Substitutions in an antibody Fv modelled against a putative quinol monooxygenase

The target was a putative quinol monooxygenase from Phyllobacteriaceae, with the sequence: MTSTVGWFIQAEIRSGKLDALKDLISEMCARSRDNEPGTIAYEWLISADGTTGHLHERYADSDAALTHLASFGENFAERFMPLVGALNMSVYGSPSEALSRELADMEPVYFEKVDGFAR

The starting Fv, numbered sequentially along each chain, was: VH: QVQLQQSGPGLVKPSQTLSLTCGISGDSISGGYAFLNWLRQSPSRGLEWLGRTLASKFGVNDYAVSMKSRITINPDTSRNQFSLQLNSVTPEDTAVYYCARSDWSFLSIKKGRKKVWGRGTLVTVSS VL: QSVLTQPPSASGTPGQRVTISCSGSSSNDGGENVNWYQQVPGKPPKLLIYYNYNRPSGVSDRFSGSKSGTSASLAISGLQSEDEADYYCEALDKRYGERVFGGGTKLTVL

Structure prediction before any mutation:
């Protein structure tokens, strides 16, 4: 039994940092793909003008999400945060208390699942 | 407060397996979502990171490239411990071995960083 | 082999300012976000500086970090006898996703 959680992040890309961000995105995607079976979706999208990033993430449960966040914090956060400006986060599903605590500094907007499917 | 307590033999013969255990008090090994590391220190090699594990249902292990062929780090959630096994040891594996716990979160740059170390275990590899 | 280079020793007298350097061979293997540790003999290392500049709670403001290119420095102002210790830099080797340490600097307080 799983209680999937996910989120959307909109990121401002700092002027002059797009190429560095794309390189880091490739690294982050490879690490999660290779090491995180509970990370179901991890998709980065960049606006046509290169100023805005969208990140869609989906996890098998809150444990999978916390595992990803620990890995991100240890391996990537210090290189990522200088490349972006404002971050806005929307959280989907029923995150555990531990996950909600970890995400609190992002001040996310929380959305409950009503219905839906994914193939 | 989180504390780490190391145990294991201080003498190992060449070609055998070095085995050490690190117990954690003050937090759950899996519920804390922290990387659990093994390191060692010797006069000839200095301080070396050996590897780490994240003891969660979806956790991962990372090992130093030089150690990948000989090393295993295993969490044991039932005893709130994690272990180091290093196969086929030689006298060059003689060192003080440390376990260490790194707390990290999504925005831990802003919150600061904590690292807690065990006291160290001298392991001598000698016939 | 270590990819972070530190001088093997440094010295100073009480009250002086001492710096200890840490050089990586490229930005991929120690040039960014350097951590510093103090190790008093017989004890495990203690984190002094993380991400080039930041002090954890409880670390004296006499310790500071700086960075220029792929080189980082730890500075100790107002040198005291208890600062006599080994000092290590550490950073992520991005090529392999592993933490690497410098060879250490033995600081002697004269």
């Amino acid at each position: 039994m799983t209680s999937t959680v996910g989120w959307f992040i909109q990121a401002e890309i700092r002027s002059g940092k797009l190429d560095a961000l794309k390189d880091l995105i490739s690294e982050m995607c490879a690490r999660s793909r290779d090491n995180e079976p509970g990370t179901i979706a991890y998709e980065w999208l960049i606006s046509a003008d290169g100023t805005t990033g969208h990140l869609h993430e989906r996890y098998a449960d809150s444990d999978a999400a916390l595992t990803h966040l620990a890995s991100f914090g240890e391996n990537f956060a210090e290189r990522f945060m200088p490349l972006v400006g404002a971050l806005n986060m929307s959280v989907y599903g029923s995150p555990s208390e531990a996950l909600s605590r970890e995400l609190a500094d992002m001040e996310p907007v929380y959305f409950e699942k009503v219905d839906g499917f994914a193939r | 407060q989180v504390q780490l307590q190391q145990s294991g033999p201080g003498l190992v013969k060449p070609s055998q397996t070095l085995s050490l255990t690190c117990g954690i008090s003050g937090d759950s090994i899996s519920g804390g979502y922290a990387f659990l590391n093994w390191l060692r220190q010797s006069p000839s090699r200095g301080l070396e990171w050996l590897g780490r594990t994240l003891a969660s249902k979806f956790g991962v292990n990372d090992y130093a490239v030089s150690m990948k062929s000989r090393i295993t780090i295993n969490p044991d959630t039932s005893r709130n411990q994690f272990s180091l096994q290093l196969n086929s040891v030689t006298p060059e594996d003689t060192a003080v071995y440390y376990c260490a716990r790194s707390d990290w979160s999504f925005l831990s740059i802003k919150k600061g960083r904590k690292k807690v170390w065990g006291r160290g275990t001298l392991v001598t590899v000698s016939s | 082999q270590s990819v972070l280079t530190q001088p093997p020793s440094a010295s100073g007298t009480p009250g002086q300012r001492v710096t200890i350097s840490c050089s990586g061979s490229s930005s991929n293997d120690g040039g960014e976000n350097v951590n510093w540790y103090q190790q008093v003999p017989g004890k495990p290392p203690k984190l002094l500086i993380y991400y080039n500049y930041n002090r954890p709670s409880g670390v004296s403001d006499r310790f500071s970090g700086s960075k220029s290119g792929t080189s980082a420095s730890l500075a100790i102002s107002g040198l005291q006898s208890e600062d006599e210790a080994d000092y290590y830099c550490e950073a992520l080797d991005k090529r392999y996703g592993e933490r690497v340490f410098g060879g250490g600097t033995k600081l002697t307080v004269l």

All structures and effects on binding described here were computed, and none was measured.

The first mutant changed VH serine 56 to threonine and VL glycine 31 to serine. Predicted binding was unchanged from the starting design, which remained the reference. Threonine retains a hydroxyl, and it kept the serine's hydrogen bond from CDR-H2 to target Thr67. VL Ser31 only grazed target Arg79.

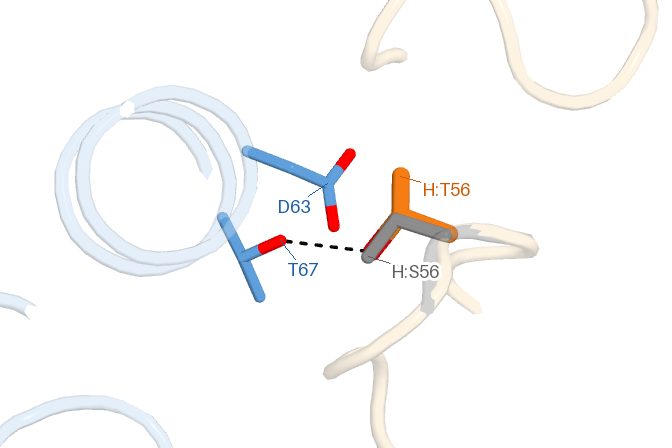
VH serine 56 (gray) to threonine (orange), with target Asp63 and Thr67 (blue). In every panel, a dashed line is a polar contact in that particular model; some don't hold up in repeat predictions, and the text doesn't count them.

The second mutant combined VH serine 56 to threonine with VL glutamate 32 to asparagine and VL asparagine 33 to serine. It ranked about level with the reference. The hydrogen bond to target Thr67 again survived. In CDR-L1, Asn32 settled against target Arg79, while the shorter Ser33 lost contact with target Glu78, so gain and loss may have cancelled.

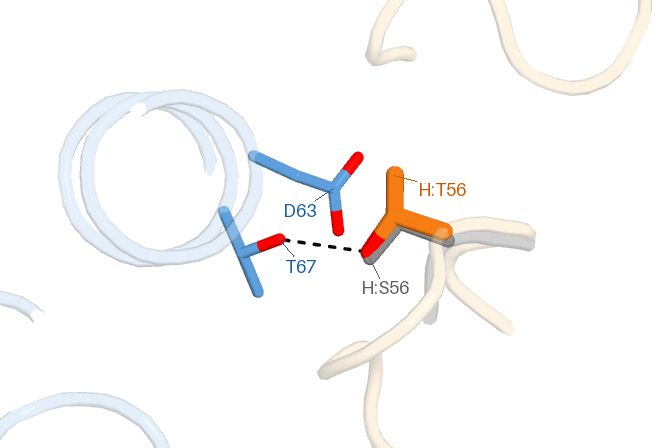
VH serine 56 to threonine, with target Asp63 and Thr67.

The third mutant changed VH lysine 57 to serine, VL glycine 31 to serine and VL lysine 94 to tyrosine. It ranked worse, and no reliable complex emerged. VH Lys57 had formed a salt bridge with target Asp61 and a backbone hydrogen bond with target Asp63. Serine cannot supply that charge, a possible cause that was not tested alone.

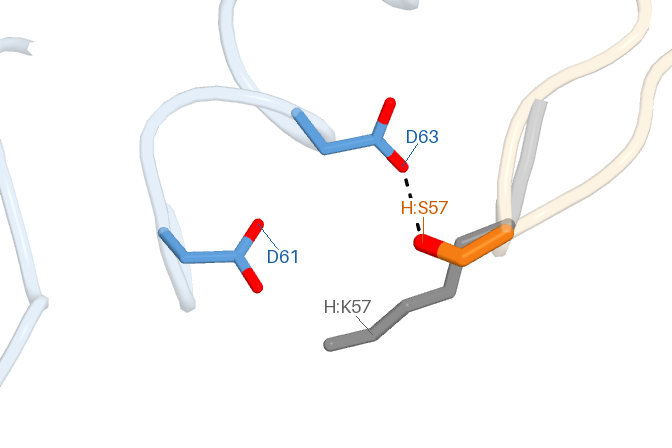
VH serine 56's neighbour, lysine 57, changed to serine, with target Asp61 and Asp63.

In the fourth mutant, VH phenylalanine 35 went to tyrosine, arginine 52 to valine and valine 60 to serine. Predicted binding was reduced, and the placement of the Fv became uncertain. VH Phe35 had rested on target Ser71 and Glu74, and VH Val60 on target Asn35. VH Arg52, although near the like charge of target Arg31, had paired with target Glu74 and hydrogen-bonded to Asn75. Valine can do neither, which may explain part of the decline.

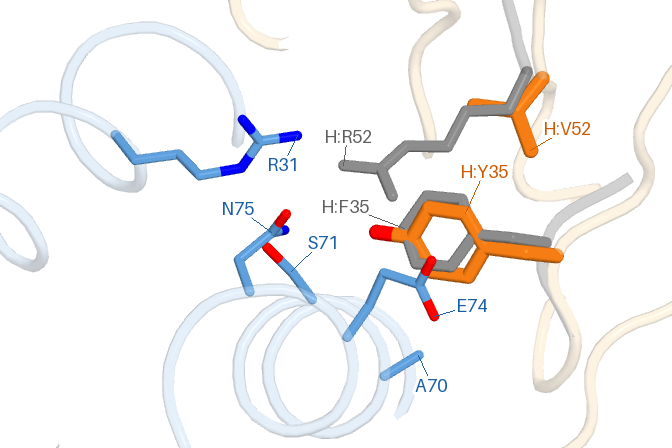
VH phenylalanine 35 to tyrosine and arginine 52 to valine, with target Arg31, Ser71, Glu74 and Asn75.

The fifth mutant changed VL glutamate 32 to asparagine and VL lysine 94 to tyrosine. Predicted affinity stayed about the same. In CDR-L3, Lys94 had placed a positive charge beside target Arg79. Tyrosine removed that pairing, lay against target Glu78 and Arg79, and hydrogen-bonded to Glu78, while VL Asn32 made only a glancing contact. Several VH contacts were lost, including that of Phe35 with target Ser71, perhaps offsetting the better local chemistry.

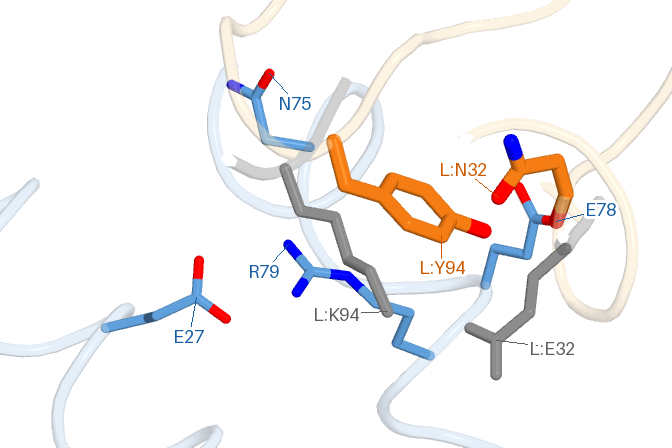
VL lysine 94 to tyrosine and glutamate 32 to asparagine, with target Glu78 and Arg79.

The sixth mutant changed VH serine 102 and VH isoleucine 109, both in CDR-H3, to tyrosine. The pair was predicted to impair binding. VH Tyr102 found no steady partner, and VH Tyr109 covered the same target residues as isoleucine had: Ala77, Glu78 and Met81. Elsewhere, VH Phe35 left target Ser71 and VH Leu54 left target Ala70. The added bulk may have shifted neighbouring loops, though other contacts formed and the cause remained unclear.

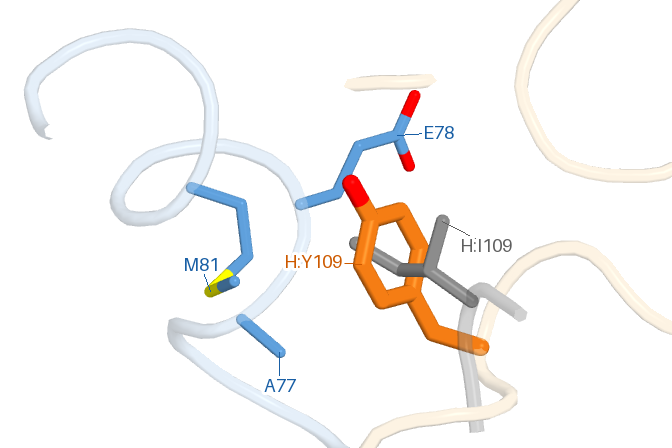
VH isoleucine 109 to tyrosine, with target Ala77, Glu78 and Met81.

The seventh mutant changed VH tyrosine 33 to phenylalanine, leucine 54 to phenylalanine and isoleucine 109 to leucine. It ranked far worse and could not be positioned with confidence. Phenylalanine lacks the hydroxyl available to VH Tyr33, which had hydrogen-bonded to target Asp63. VH Leu54 had fitted against Thr67 and Ala70 on a target helix, where a ring may have been too large. Substitutions that looked conservative were thus costly together.

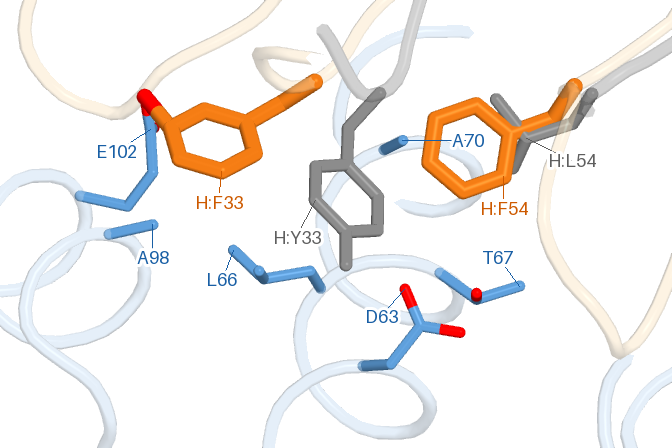
VH tyrosine 33 and leucine 54 to phenylalanine, with target Asp63, Leu66, Thr67 and Ala70.

In the eighth mutant, VH phenylalanine 58 went to isoleucine, serine 102 to leucine and tryptophan 104 to phenylalanine. Predicted affinity decreased sharply, leaving no dependable model of the complex. VH Phe58 had spanned target Gly38, Asp61, Asp63, Ala64 and Thr67, and VH Trp104 had lain over target Gly73 and Glu74. Broad rings can cover the flat patches around glycine and alanine, and the smaller replacements may have filled them poorly.

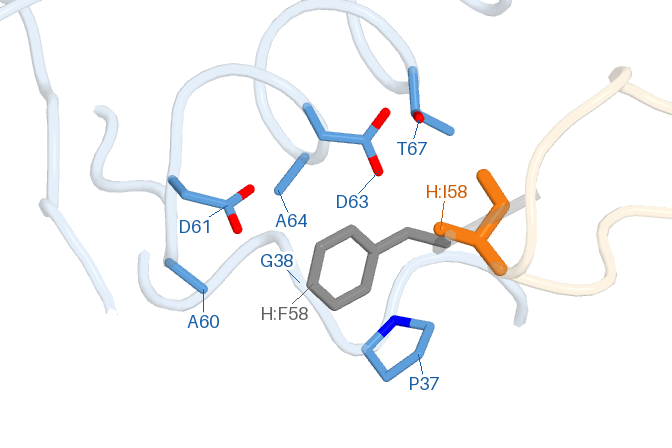
VH phenylalanine 58 to isoleucine, laid onto the reference pose, with target Gly38, Asp61, Asp63, Ala64 and Thr67.

The ninth mutant changed VH glycine 32 to proline, VH isoleucine 109 to lysine and VL lysine 94 to tyrosine. Predicted binding was greatly improved, and this mutant became the reference. Where glycine had made no steady contact, VH Pro32 nestled against target Asp63, Leu66 and Thr67, and it may also have stiffened CDR-H1. VL Tyr94 met target Arg79 without a like charge, and VH Trp104 reached target Leu66. VH Lys109 gave up the isoleucine's contacts. Since VL Tyr94 had brought no net gain in the fifth mutant, the proline was a plausible contributor, but it was not isolated.

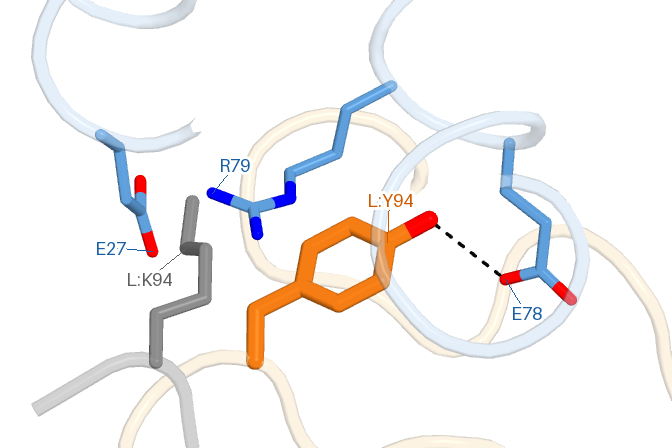
VL lysine 94 to tyrosine, with target Glu27, Glu78 and Arg79.

The tenth mutant changed VH tyrosine 33 to leucine, tryptophan 104 to isoleucine and leucine 107 to phenylalanine. It ranked far worse than the new reference, with no trustworthy binding geometry. In that reference, VH Tyr33 only brushed the target and VH Leu107 touched target Met106, whereas VH Trp104 lay across target Leu66, Leu69, Ala70 and Glu102. Isoleucine probably could not cover this largely nonpolar patch, although the other substitutions may have shared the cost.

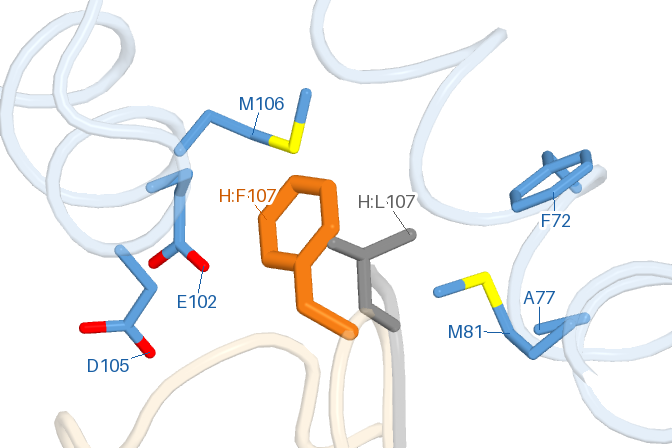
VH leucine 107 to phenylalanine, with target Phe72, Met81, Glu102 and Met106.

The eleventh mutant changed VH glycine 112 to asparagine and VL glycine 31 to serine. Predicted affinity increased, and both substitutions were carried into the reference. The contacts did little to explain this: VH Asn112 had no steady target partner, VL Ser31 merely skimmed target Glu78 and Arg79, and VH Pro32 lost target Thr67. Replacing glycines may have restrained the loops, although VL Ser31 had given no net gain in the first mutant.

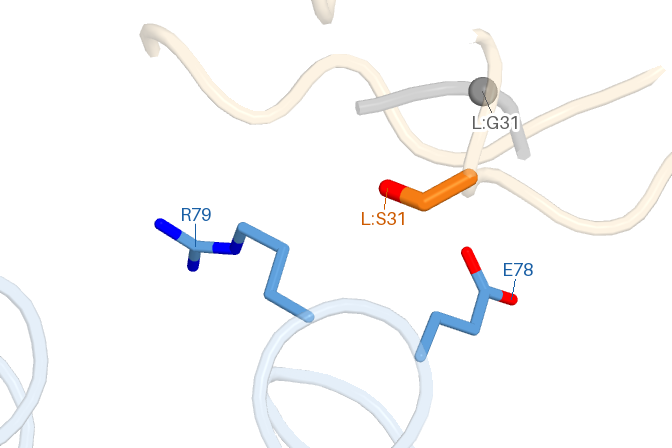
VL glycine 31 to serine, the earlier Fv laid onto the mutant's pose, with target Glu78 and Arg79.

In the twelfth mutant, VH phenylalanine 106 went to leucine, VH leucine 107 to phenylalanine and VL tyrosine 94 to asparagine. These were predicted to impair binding severely, and the complex could not be modelled reliably. VH Phe106 had sat against target Leu69 and Phe72, with VH Leu107 on target Met106. Swapping them preserved hydrophobicity but probably spoiled the fit. Asparagine also lacks the ring with which VL Tyr94 had covered target Glu78 and Arg79.

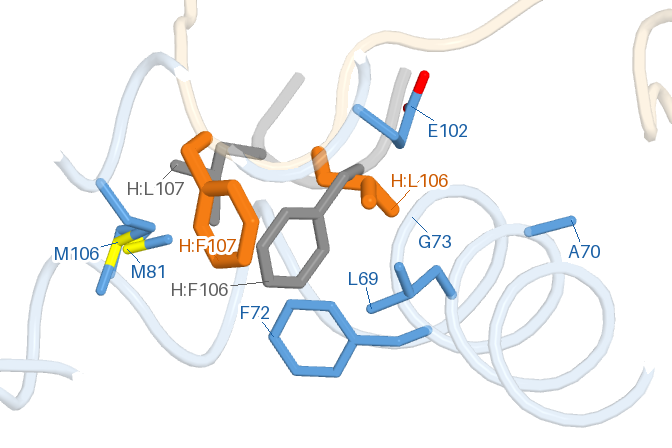
VH phenylalanine 106 to leucine and leucine 107 to phenylalanine, with target Leu69, Phe72 and Met106.

The thirteenth mutant changed VH lysine 57 to serine and VH tryptophan 104 to valine. Predicted binding was greatly reduced, and no credible pose was found. VH Lys57 no longer had a steady target contact in the reference, so the loss of the indole from the patch around target Leu66 and Leu69 was the likelier cause. This agreed with the mutants carrying phenylalanine or isoleucine there, though each had other substitutions.

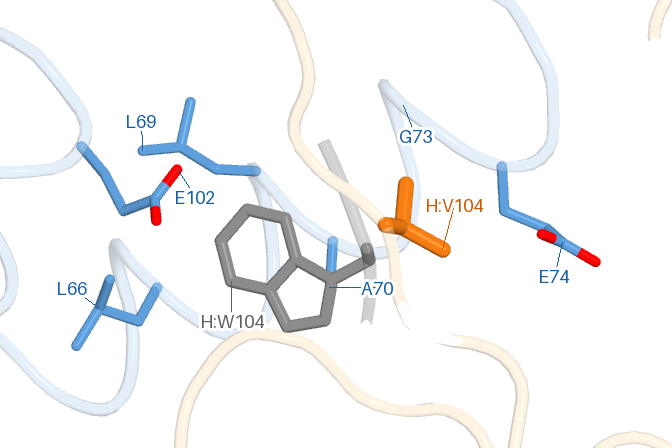
VH tryptophan 104 to valine, with target Leu66, Leu69, Ala70 and Glu102.

The fourteenth mutant changed VH phenylalanine 35 to tyrosine and VL glutamate 32 to asparagine. It ranked worse. VH Tyr35 kept the ring's contacts with target Ala70 and Glu74, and VL Asn32 stayed peripheral. VH Arg52 lost its hydrogen bond to target Asn75, although others formed elsewhere. Because VL Asn32 had appeared in two neutral mutants, the added hydroxyl was the more likely liability, but the contacts did not settle the matter.

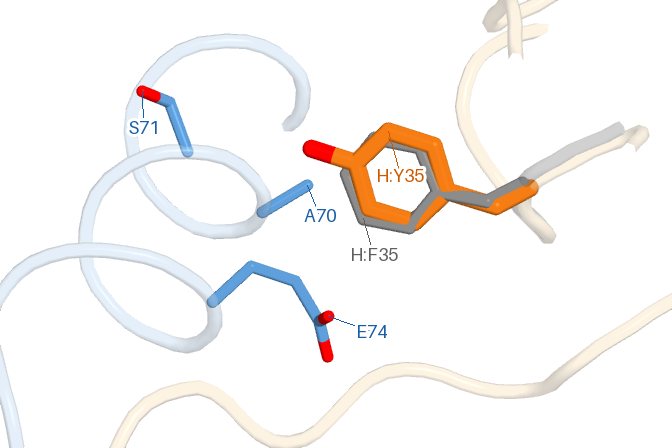
VH phenylalanine 35 to tyrosine, with target Ala70, Ser71 and Glu74.

The best design was the eleventh mutant, which ranked far better than the start and had a confidently predicted interface. It carried VH Pro32, Lys109 and Asn112 with VL Ser31 and Tyr94: VH: QVQLQQSGPGLVKPSQTLSLTCGISGDSISGPYAFLNWLRQSPSRGLEWLGRTLASKFGVNDYAVSMKSRITINPDTSRNQFSLQLNSVTPEDTAVYYCARSDWSFLSKKKNRKKVWGRGTLVTVSS VL: QSVLTQPPSASGTPGQRVTISCSGSSSNDGSENVNWYQQVPGKPPKLLIYYNYNRPSGVSDRFSGSKSGTSASLAISGLQSEDEADYYCEALDYRYGERVFGGGTKLTVL

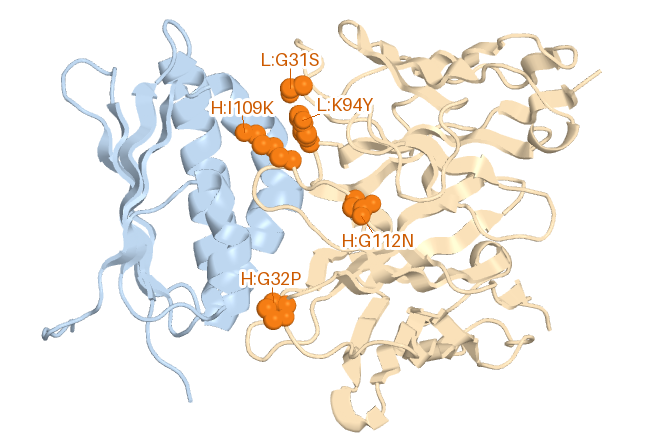
The final complex, with the target pale blue, the Fv pale orange and side chains differing from the start as orange spheres.

For this target, the predictions favored nonpolar side chains closely fitted to its helices: VH Trp104 over target Leu66, Leu69 and Ala70, VH Phe106 on target Leu69 and Phe72, VH Leu107 on target Met106, and VH Pro32 beside target Asp63 and Leu66. VH Phe35, Leu54 and Phe58 covered the surface from target Gly38 across to Thr67, Ala70 and Glu74. Among polar contacts, the favored design offered target Glu74 positive charges from VH Arg52 and VL Arg99, target Arg31 a carboxylate from VH Asp62, and target Thr67 a small hydroxyl side chain at VH 56. Target Glu78 and Arg79 were met by a neutral tyrosine at VL 94 instead of a lysine.

With the caution that substitutions were always tested in groups, the predictions argued against shrinking the aromatics at VH 58, 104 and 106, enlarging VH 54, 102 or 107, removing the charge at VH 52, and adding a hydroxyl to VH Phe35.